# A minibinder against RepA from Bifidobacterium mongoliense

A tyrosine is the most distinctive residue of the site studied here, on the plasmid-encoded RepA protein of Bifidobacterium mongoliense. It offers a broad ring and a polar hydroxyl from a helix of mixed hydrophobic and charged residues. All structures and binding effects described below were predicted by computation, and none was measured in a laboratory.

Target sequence: MLLTNTNPLVKGRSRGQDLDLYTWLNARNYSLIHSPSRQTSPITWQQLANQFGNTYGRLDNFIRRFKSSLNNVRMVWPDLNVEIIDGQGIILHRSKRSVTAKRKPTGK

Starting binder sequence: MSEEERKKVKEFKKLYDAEIKRVAKNPEFMPNFSKEFRRAMRELAGGVDSFYVMKLLGKLEEEEEQ

The tyrosine is Y22, and its helix also carries L19, D20, T23 and W24. The 66-residue binder met this surface with three helices and the loop joining the first two. Every swap was made in the binder, and each variant was compared with the working design, the best obtained up to that point.

## The face of the target helix

The first swap, F37Y in binder helix 2, decreased predicted affinity. Both rings rested against target T23, and the added hydroxyl found no hydrogen-bond partner on the target. Elsewhere, binder M54 gained a backbone hydrogen bond to target Y22, while binder K55 lost one to target T100. An unpaired polar group may have been the cost, and phenylalanine was retained.

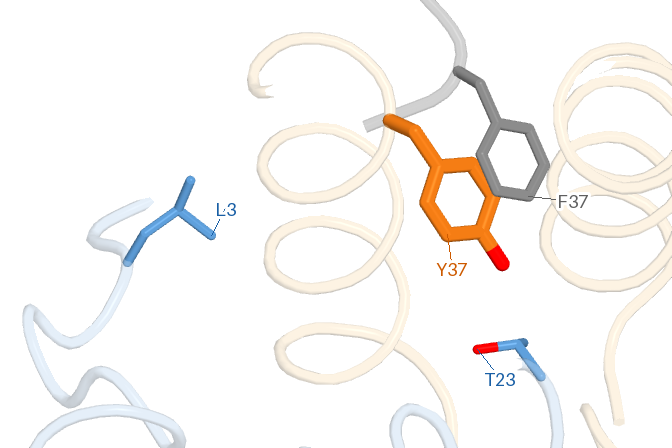
F37Y near target T23, with the old side chain in gray, the new one in orange and target residues in blue. These views use one predicted model apiece and draw its polar contacts as dashes; a bond that most other predictions lack is treated as absent in the text.

With M54R, in helix 3, predicted affinity fell steeply. The methionine had lain among target D18, L19, Y22 and V76, whereas the arginine variant could not be placed reliably on the target. This largely hydrophobic pocket probably accommodated a buried charge poorly, even with an aspartate at its edge.

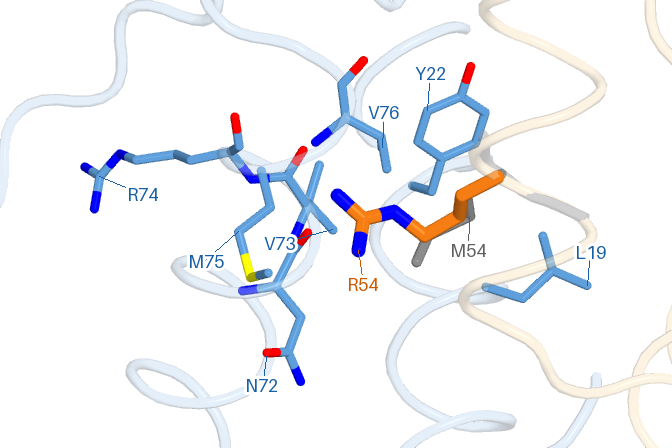
M54R laid onto the earlier design's pose, among target L19, Y22, V73 and V76.

Combining M41Y in helix 2 with S50Y in helix 3 also brought a large decrease in predicted affinity. Binder M41 had covered target L19 and T23, and binder S50 had hydrogen-bonded to the backbone of target R15. No dependable binding arrangement emerged. The bulky rings may have crowded the interface, although neither swap could be blamed individually.

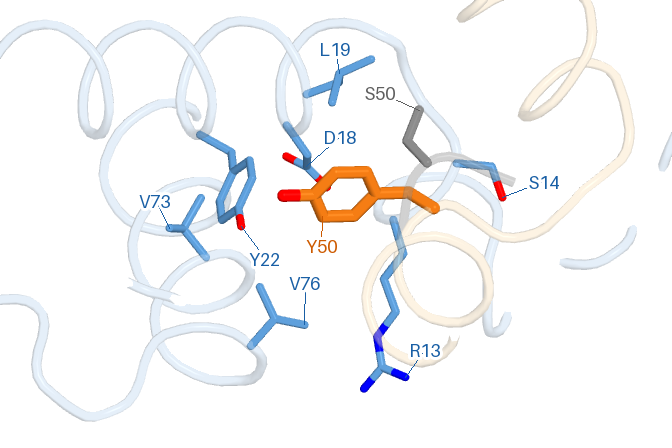
S50Y with target D18, L19, Y22 and V73.

## The loop and the flanking contacts

P27G, in the binder loop, left predicted affinity essentially unchanged. The proline had touched target S31, whereas glycine made no lasting contact and the binder shifted. Binder F29 exchanged its backbone hydrogen bond to target W24 for one to R28. The loop apparently had comparable ways of sitting on the target, and the swap was not adopted.

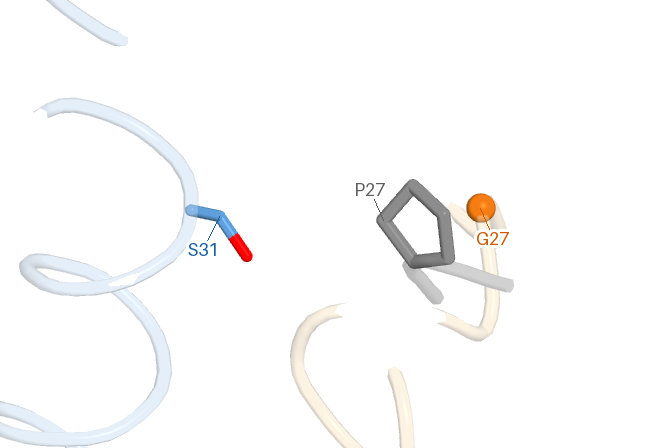
P27G beside target S31.

Predicted affinity likewise held steady when K55F and E65Q were made together in helix 3. The phenylalanine kept the backbone hydrogen bond to target T100 and added side-chain contact with V76 and T100. The glutamine gave up a salt bridge to target R97 and only grazed R97 and V99. A gain may have offset a loss, or both may have mattered little. Neither swap was kept.

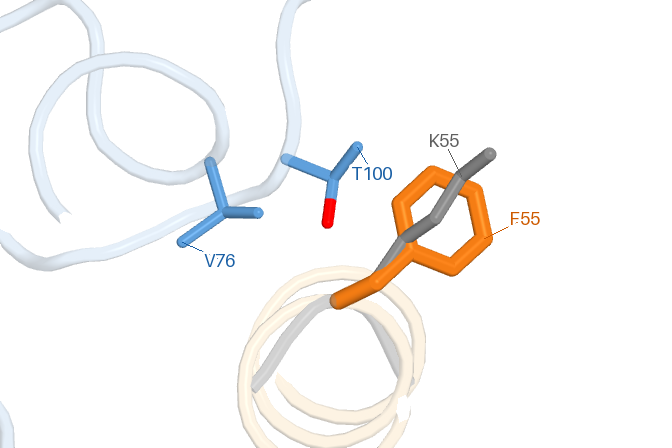
K55F beside target V76 and T100.

The pairing of I20V in helix 1 and L57W in helix 3 made predicted affinity fall sharply. Binder I20 had fitted against target N26, A27 and Y30, and binder L57 against Y22, but the variant's placement was too uncertain to assign new contacts. Valine may have left a gap, or tryptophan may have been too large for the space beside Y22.

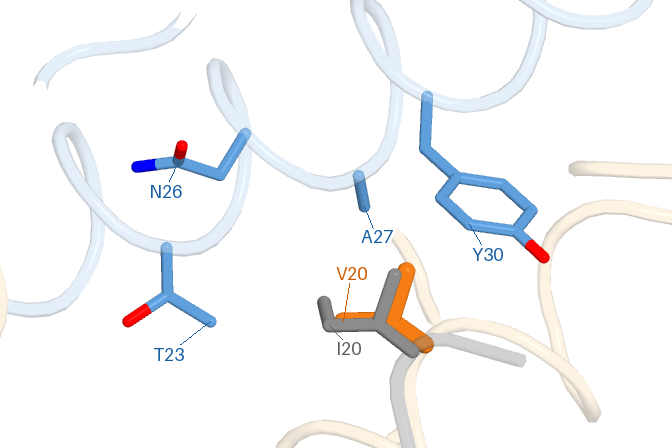
I20V with target T23, N26, A27 and Y30.

N32P, in the loop, increased predicted affinity. Neither asparagine nor proline held a steady contact with the target, so the effect appeared indirect. The binder settled differently, bringing its M30 against target A27 and R28 and its F33 against W24. Binder F29 lost its hydrogen bond to target W24, and both F29 and M30 left target Q51. Proline restricts the backbone and may have favored this loop shape. The variant became the working design.

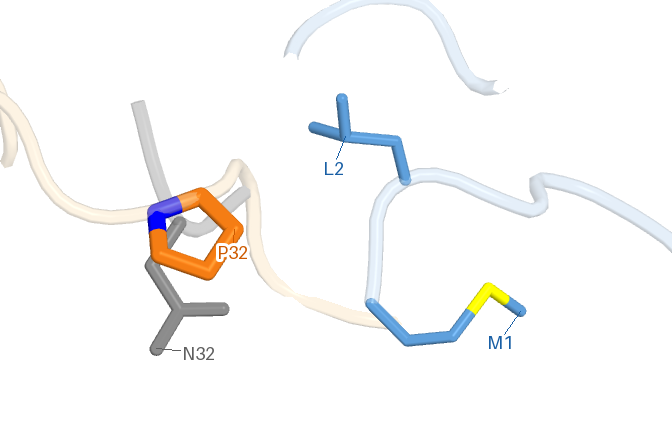
N32P, with the old binder laid onto the new pose and target M1 and L2 drawn.

## The start of the target helix and its neighbors

When S50E and E61M were introduced together in helix 3, predicted affinity rose. Serine had hydrogen-bonded to the backbone of target R15, whereas glutamate reached the backbone of G16, D18 and L19. Exposed amide groups at the start of a helix suit a carboxylate, which plausibly outweighed repulsion from the D18 side chain.

At binder position 61, methionine gave up the salt bridge to target R97 but lay along Y22, N26 and R97. Binder F12 also gained contact with target L19, and binder A45 with R15. The credit could not be divided between the swaps, and both joined N32P in the working design.

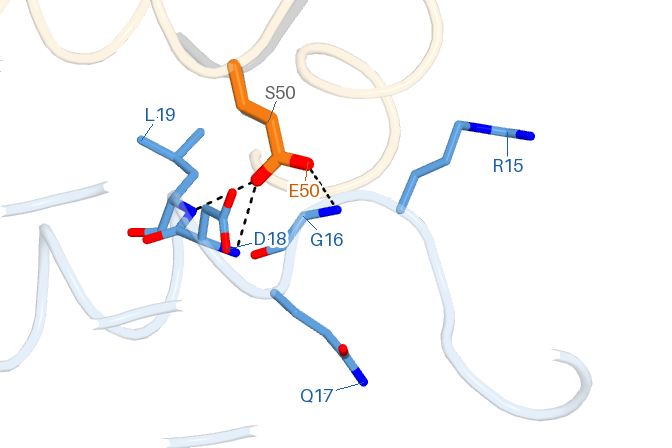
S50E beside target R15, G16, D18 and L19.

Predicted affinity decreased with the loop swap F33Y. Phenylalanine had rested on target T23 and W24, whereas tyrosine lay against D20 and T23 and formed hydrogen bonds with D20 and the W24 backbone. However, binder R38 lost its salt bridge to target D20, and binder M30 left target A27 and R28. The new bonds apparently failed to repay the contacts they displaced, so the swap was dropped.

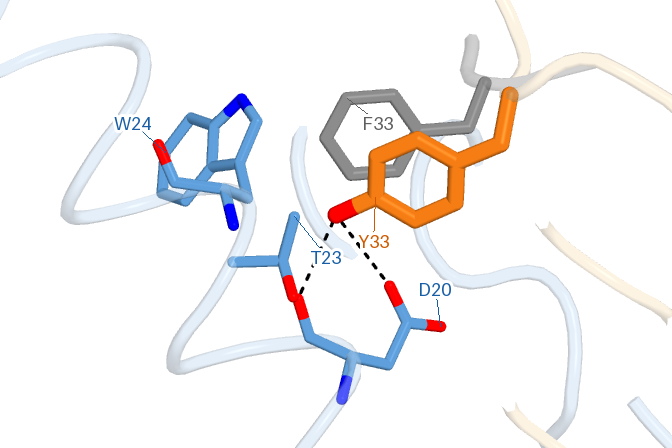
F33Y with target D20, T23 and W24.

F33R combined with E62Y in helix 3 produced no appreciable change in predicted affinity. Arginine traded the ring's contacts for a salt bridge and a hydrogen bond to target D20, while position 62 lost its contacts with target S98 and V99. Binder M30 again left target A27 and R28, but the R38 salt bridge survived. Charge pairing may have compensated for lost packing, although the second swap made this uncertain. The working design stayed as it was.

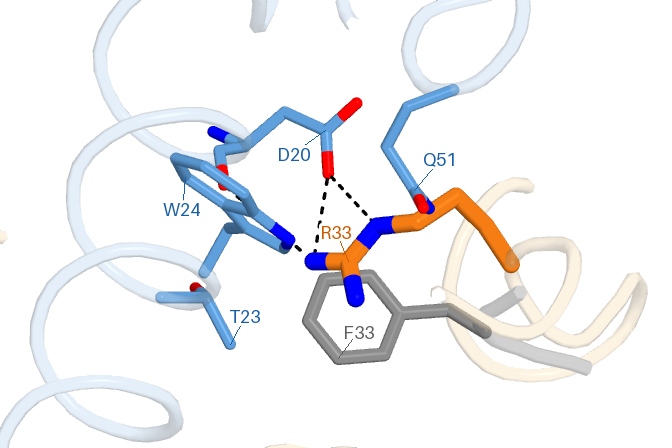
F33R among target D20, T23, W24 and Q51.

A large fall in predicted affinity followed L57N. Leucine had lain against target Y22, and asparagine hydrogen-bonded to it instead. Binder M61 also lost contact with Y22, and binder F51 with target M75. The tyrosine seemed to need a well-fitted hydrophobic cover more than a polar partner, a reading compatible with the earlier variant containing L57W.

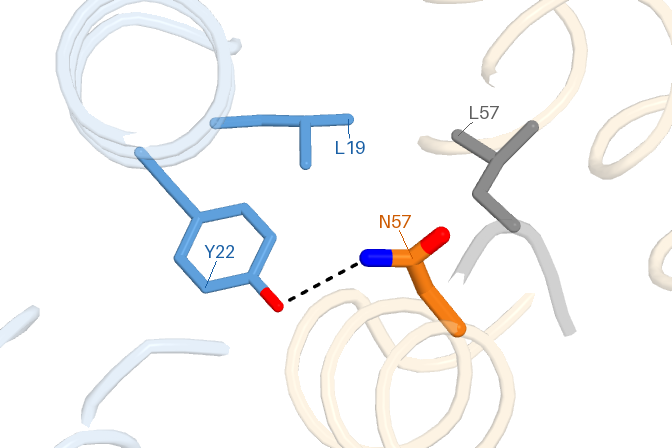
L57N beside target L19 and Y22.

Predicted affinity fell markedly with P27L and E50L together. Binder L27 touched target S31 and L32 and made a backbone hydrogen bond to R28. Binder L50 contacted target D18, L19, Y22 and V73, but could not reproduce the glutamate's hydrogen bonds, and binder M54 lost contact with target D18 and L19. Uncapping the target helix was a plausible cause, though the loop swap may have contributed.

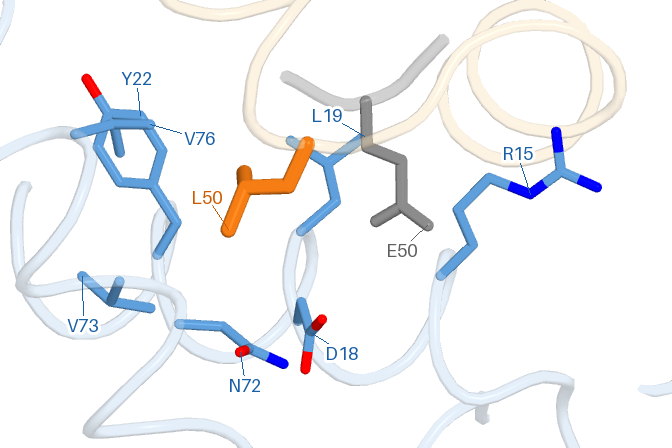
E50L among target D18, L19, Y22 and V73.

F12A, in helix 1, greatly decreased predicted affinity. The phenylalanine had reached target L19, and alanine was too short to hold any contact. Binder R38 and M41 also lost their interactions with target D20. These wider changes suggested that the ring both covered L19 and supported the neighboring binder helix.

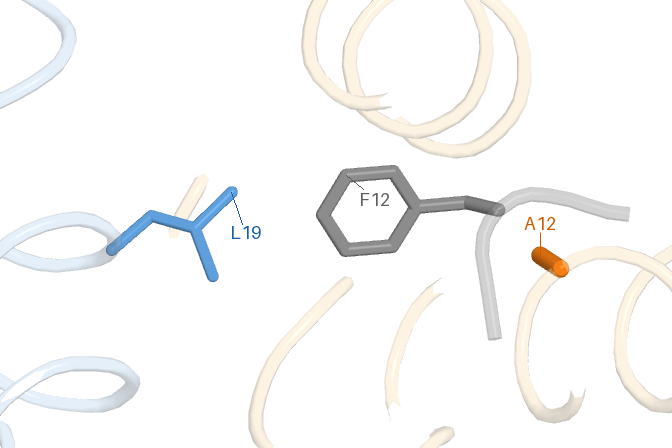
F12A beside target L19.

E50I, made alone, caused a steep decrease in predicted affinity. Isoleucine touched target R15 and L19 but offered no hydrogen bonds to the backbone of G16, D18 and L19. Removing the like charge near D18 evidently did not compensate. This variant isolated position 50 and supported the inference that the glutamate's capping bonds mattered.

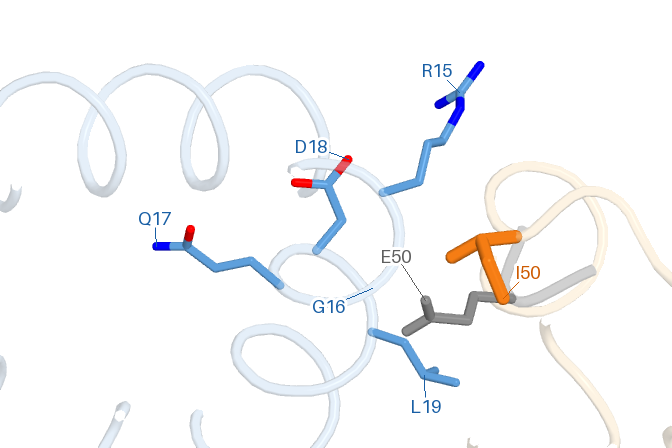
E50I beside target R15, G16, D18 and L19.

## The surface around target T23

Y16L, in helix 1, left predicted affinity about level. The tyrosine had contacted target Y22 and T23 and hydrogen-bonded to N26, whereas leucine touched only T23. Binder F12 moved from target L19 to T23, and binder M41 gained contact with T23 as F37 lost it. Such repacking may have absorbed the change, which was not carried forward.

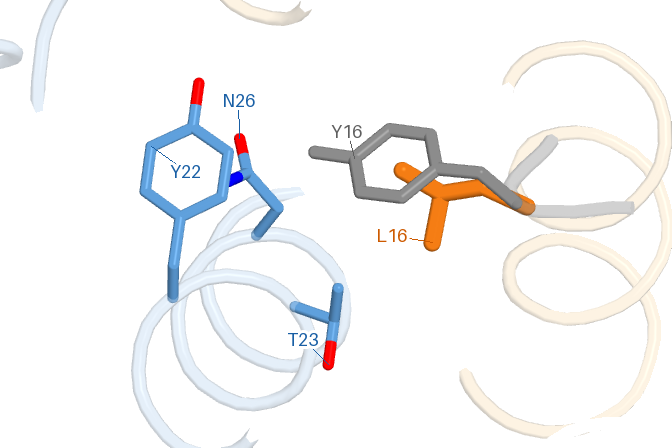
Y16L with target Y22, T23 and N26.

With F33D, predicted affinity fell substantially. The ring's contacts with target T23 and W24 disappeared, and the aspartate sat close to the like charge of target D20. The binder shifted, and its M30 lost contact with target R28. Lost packing compounded by repulsion would explain why this variant fared worse than those with tyrosine or arginine here.

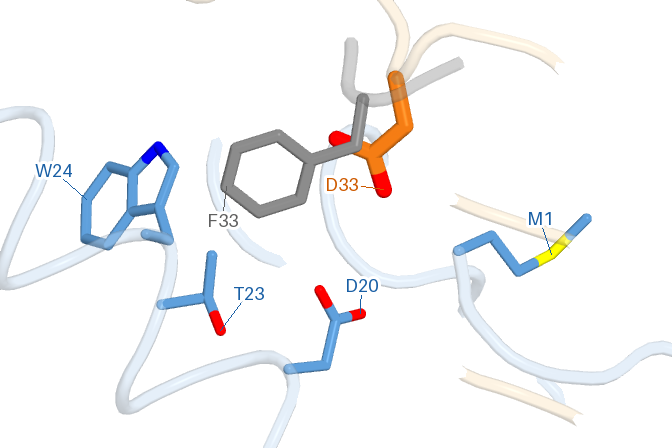
F33D near target D20, T23 and W24.

## The resulting interface

The best design overall carried N32P, S50E and E61M. Its predicted affinity exceeded that of the starting binder, and its interface was modelled with confidence.

Final binder sequence: MSEEERKKVKEFKKLYDAEIKRVAKNPEFMPPFSKEFRRAMRELAGGVDEFYVMKLLGKLMEEEEQ

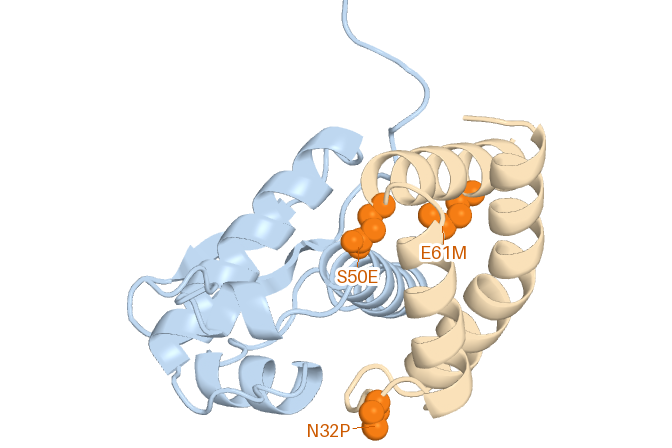
The whole final complex, with the target in pale blue, the binder in pale orange and side chains that differ from the start as orange spheres.

The predictions favored hydrophobic cover over target L19 and Y22, supplied by binder F12, M54 and L57, with M61 alongside. They also favored glutamate at binder position 50 to meet the backbone at the start of the target helix. In the loop, proline was preferred at position 32, while phenylalanine suited positions 33 and 37 near target T23. Target D20 accepted a positive partner, as in binder R38. Binder positions 16 and 27 tolerated leucine and glycine respectively, and positions 55, 62 and 65 were changed in pairs of swaps without net effect.

The predictions argued against arginine at binder position 54, asparagine at 57, alanine at 12, an aliphatic side chain at 50 and a negative charge at 33. Added hydroxyls at 33 and 37 were also disfavored, as were the paired swaps that put larger rings at 41 and 50 or at 57. Hydrogen bonds appeared most useful where they met exposed target backbone, and were poor substitutes for existing hydrophobic contacts.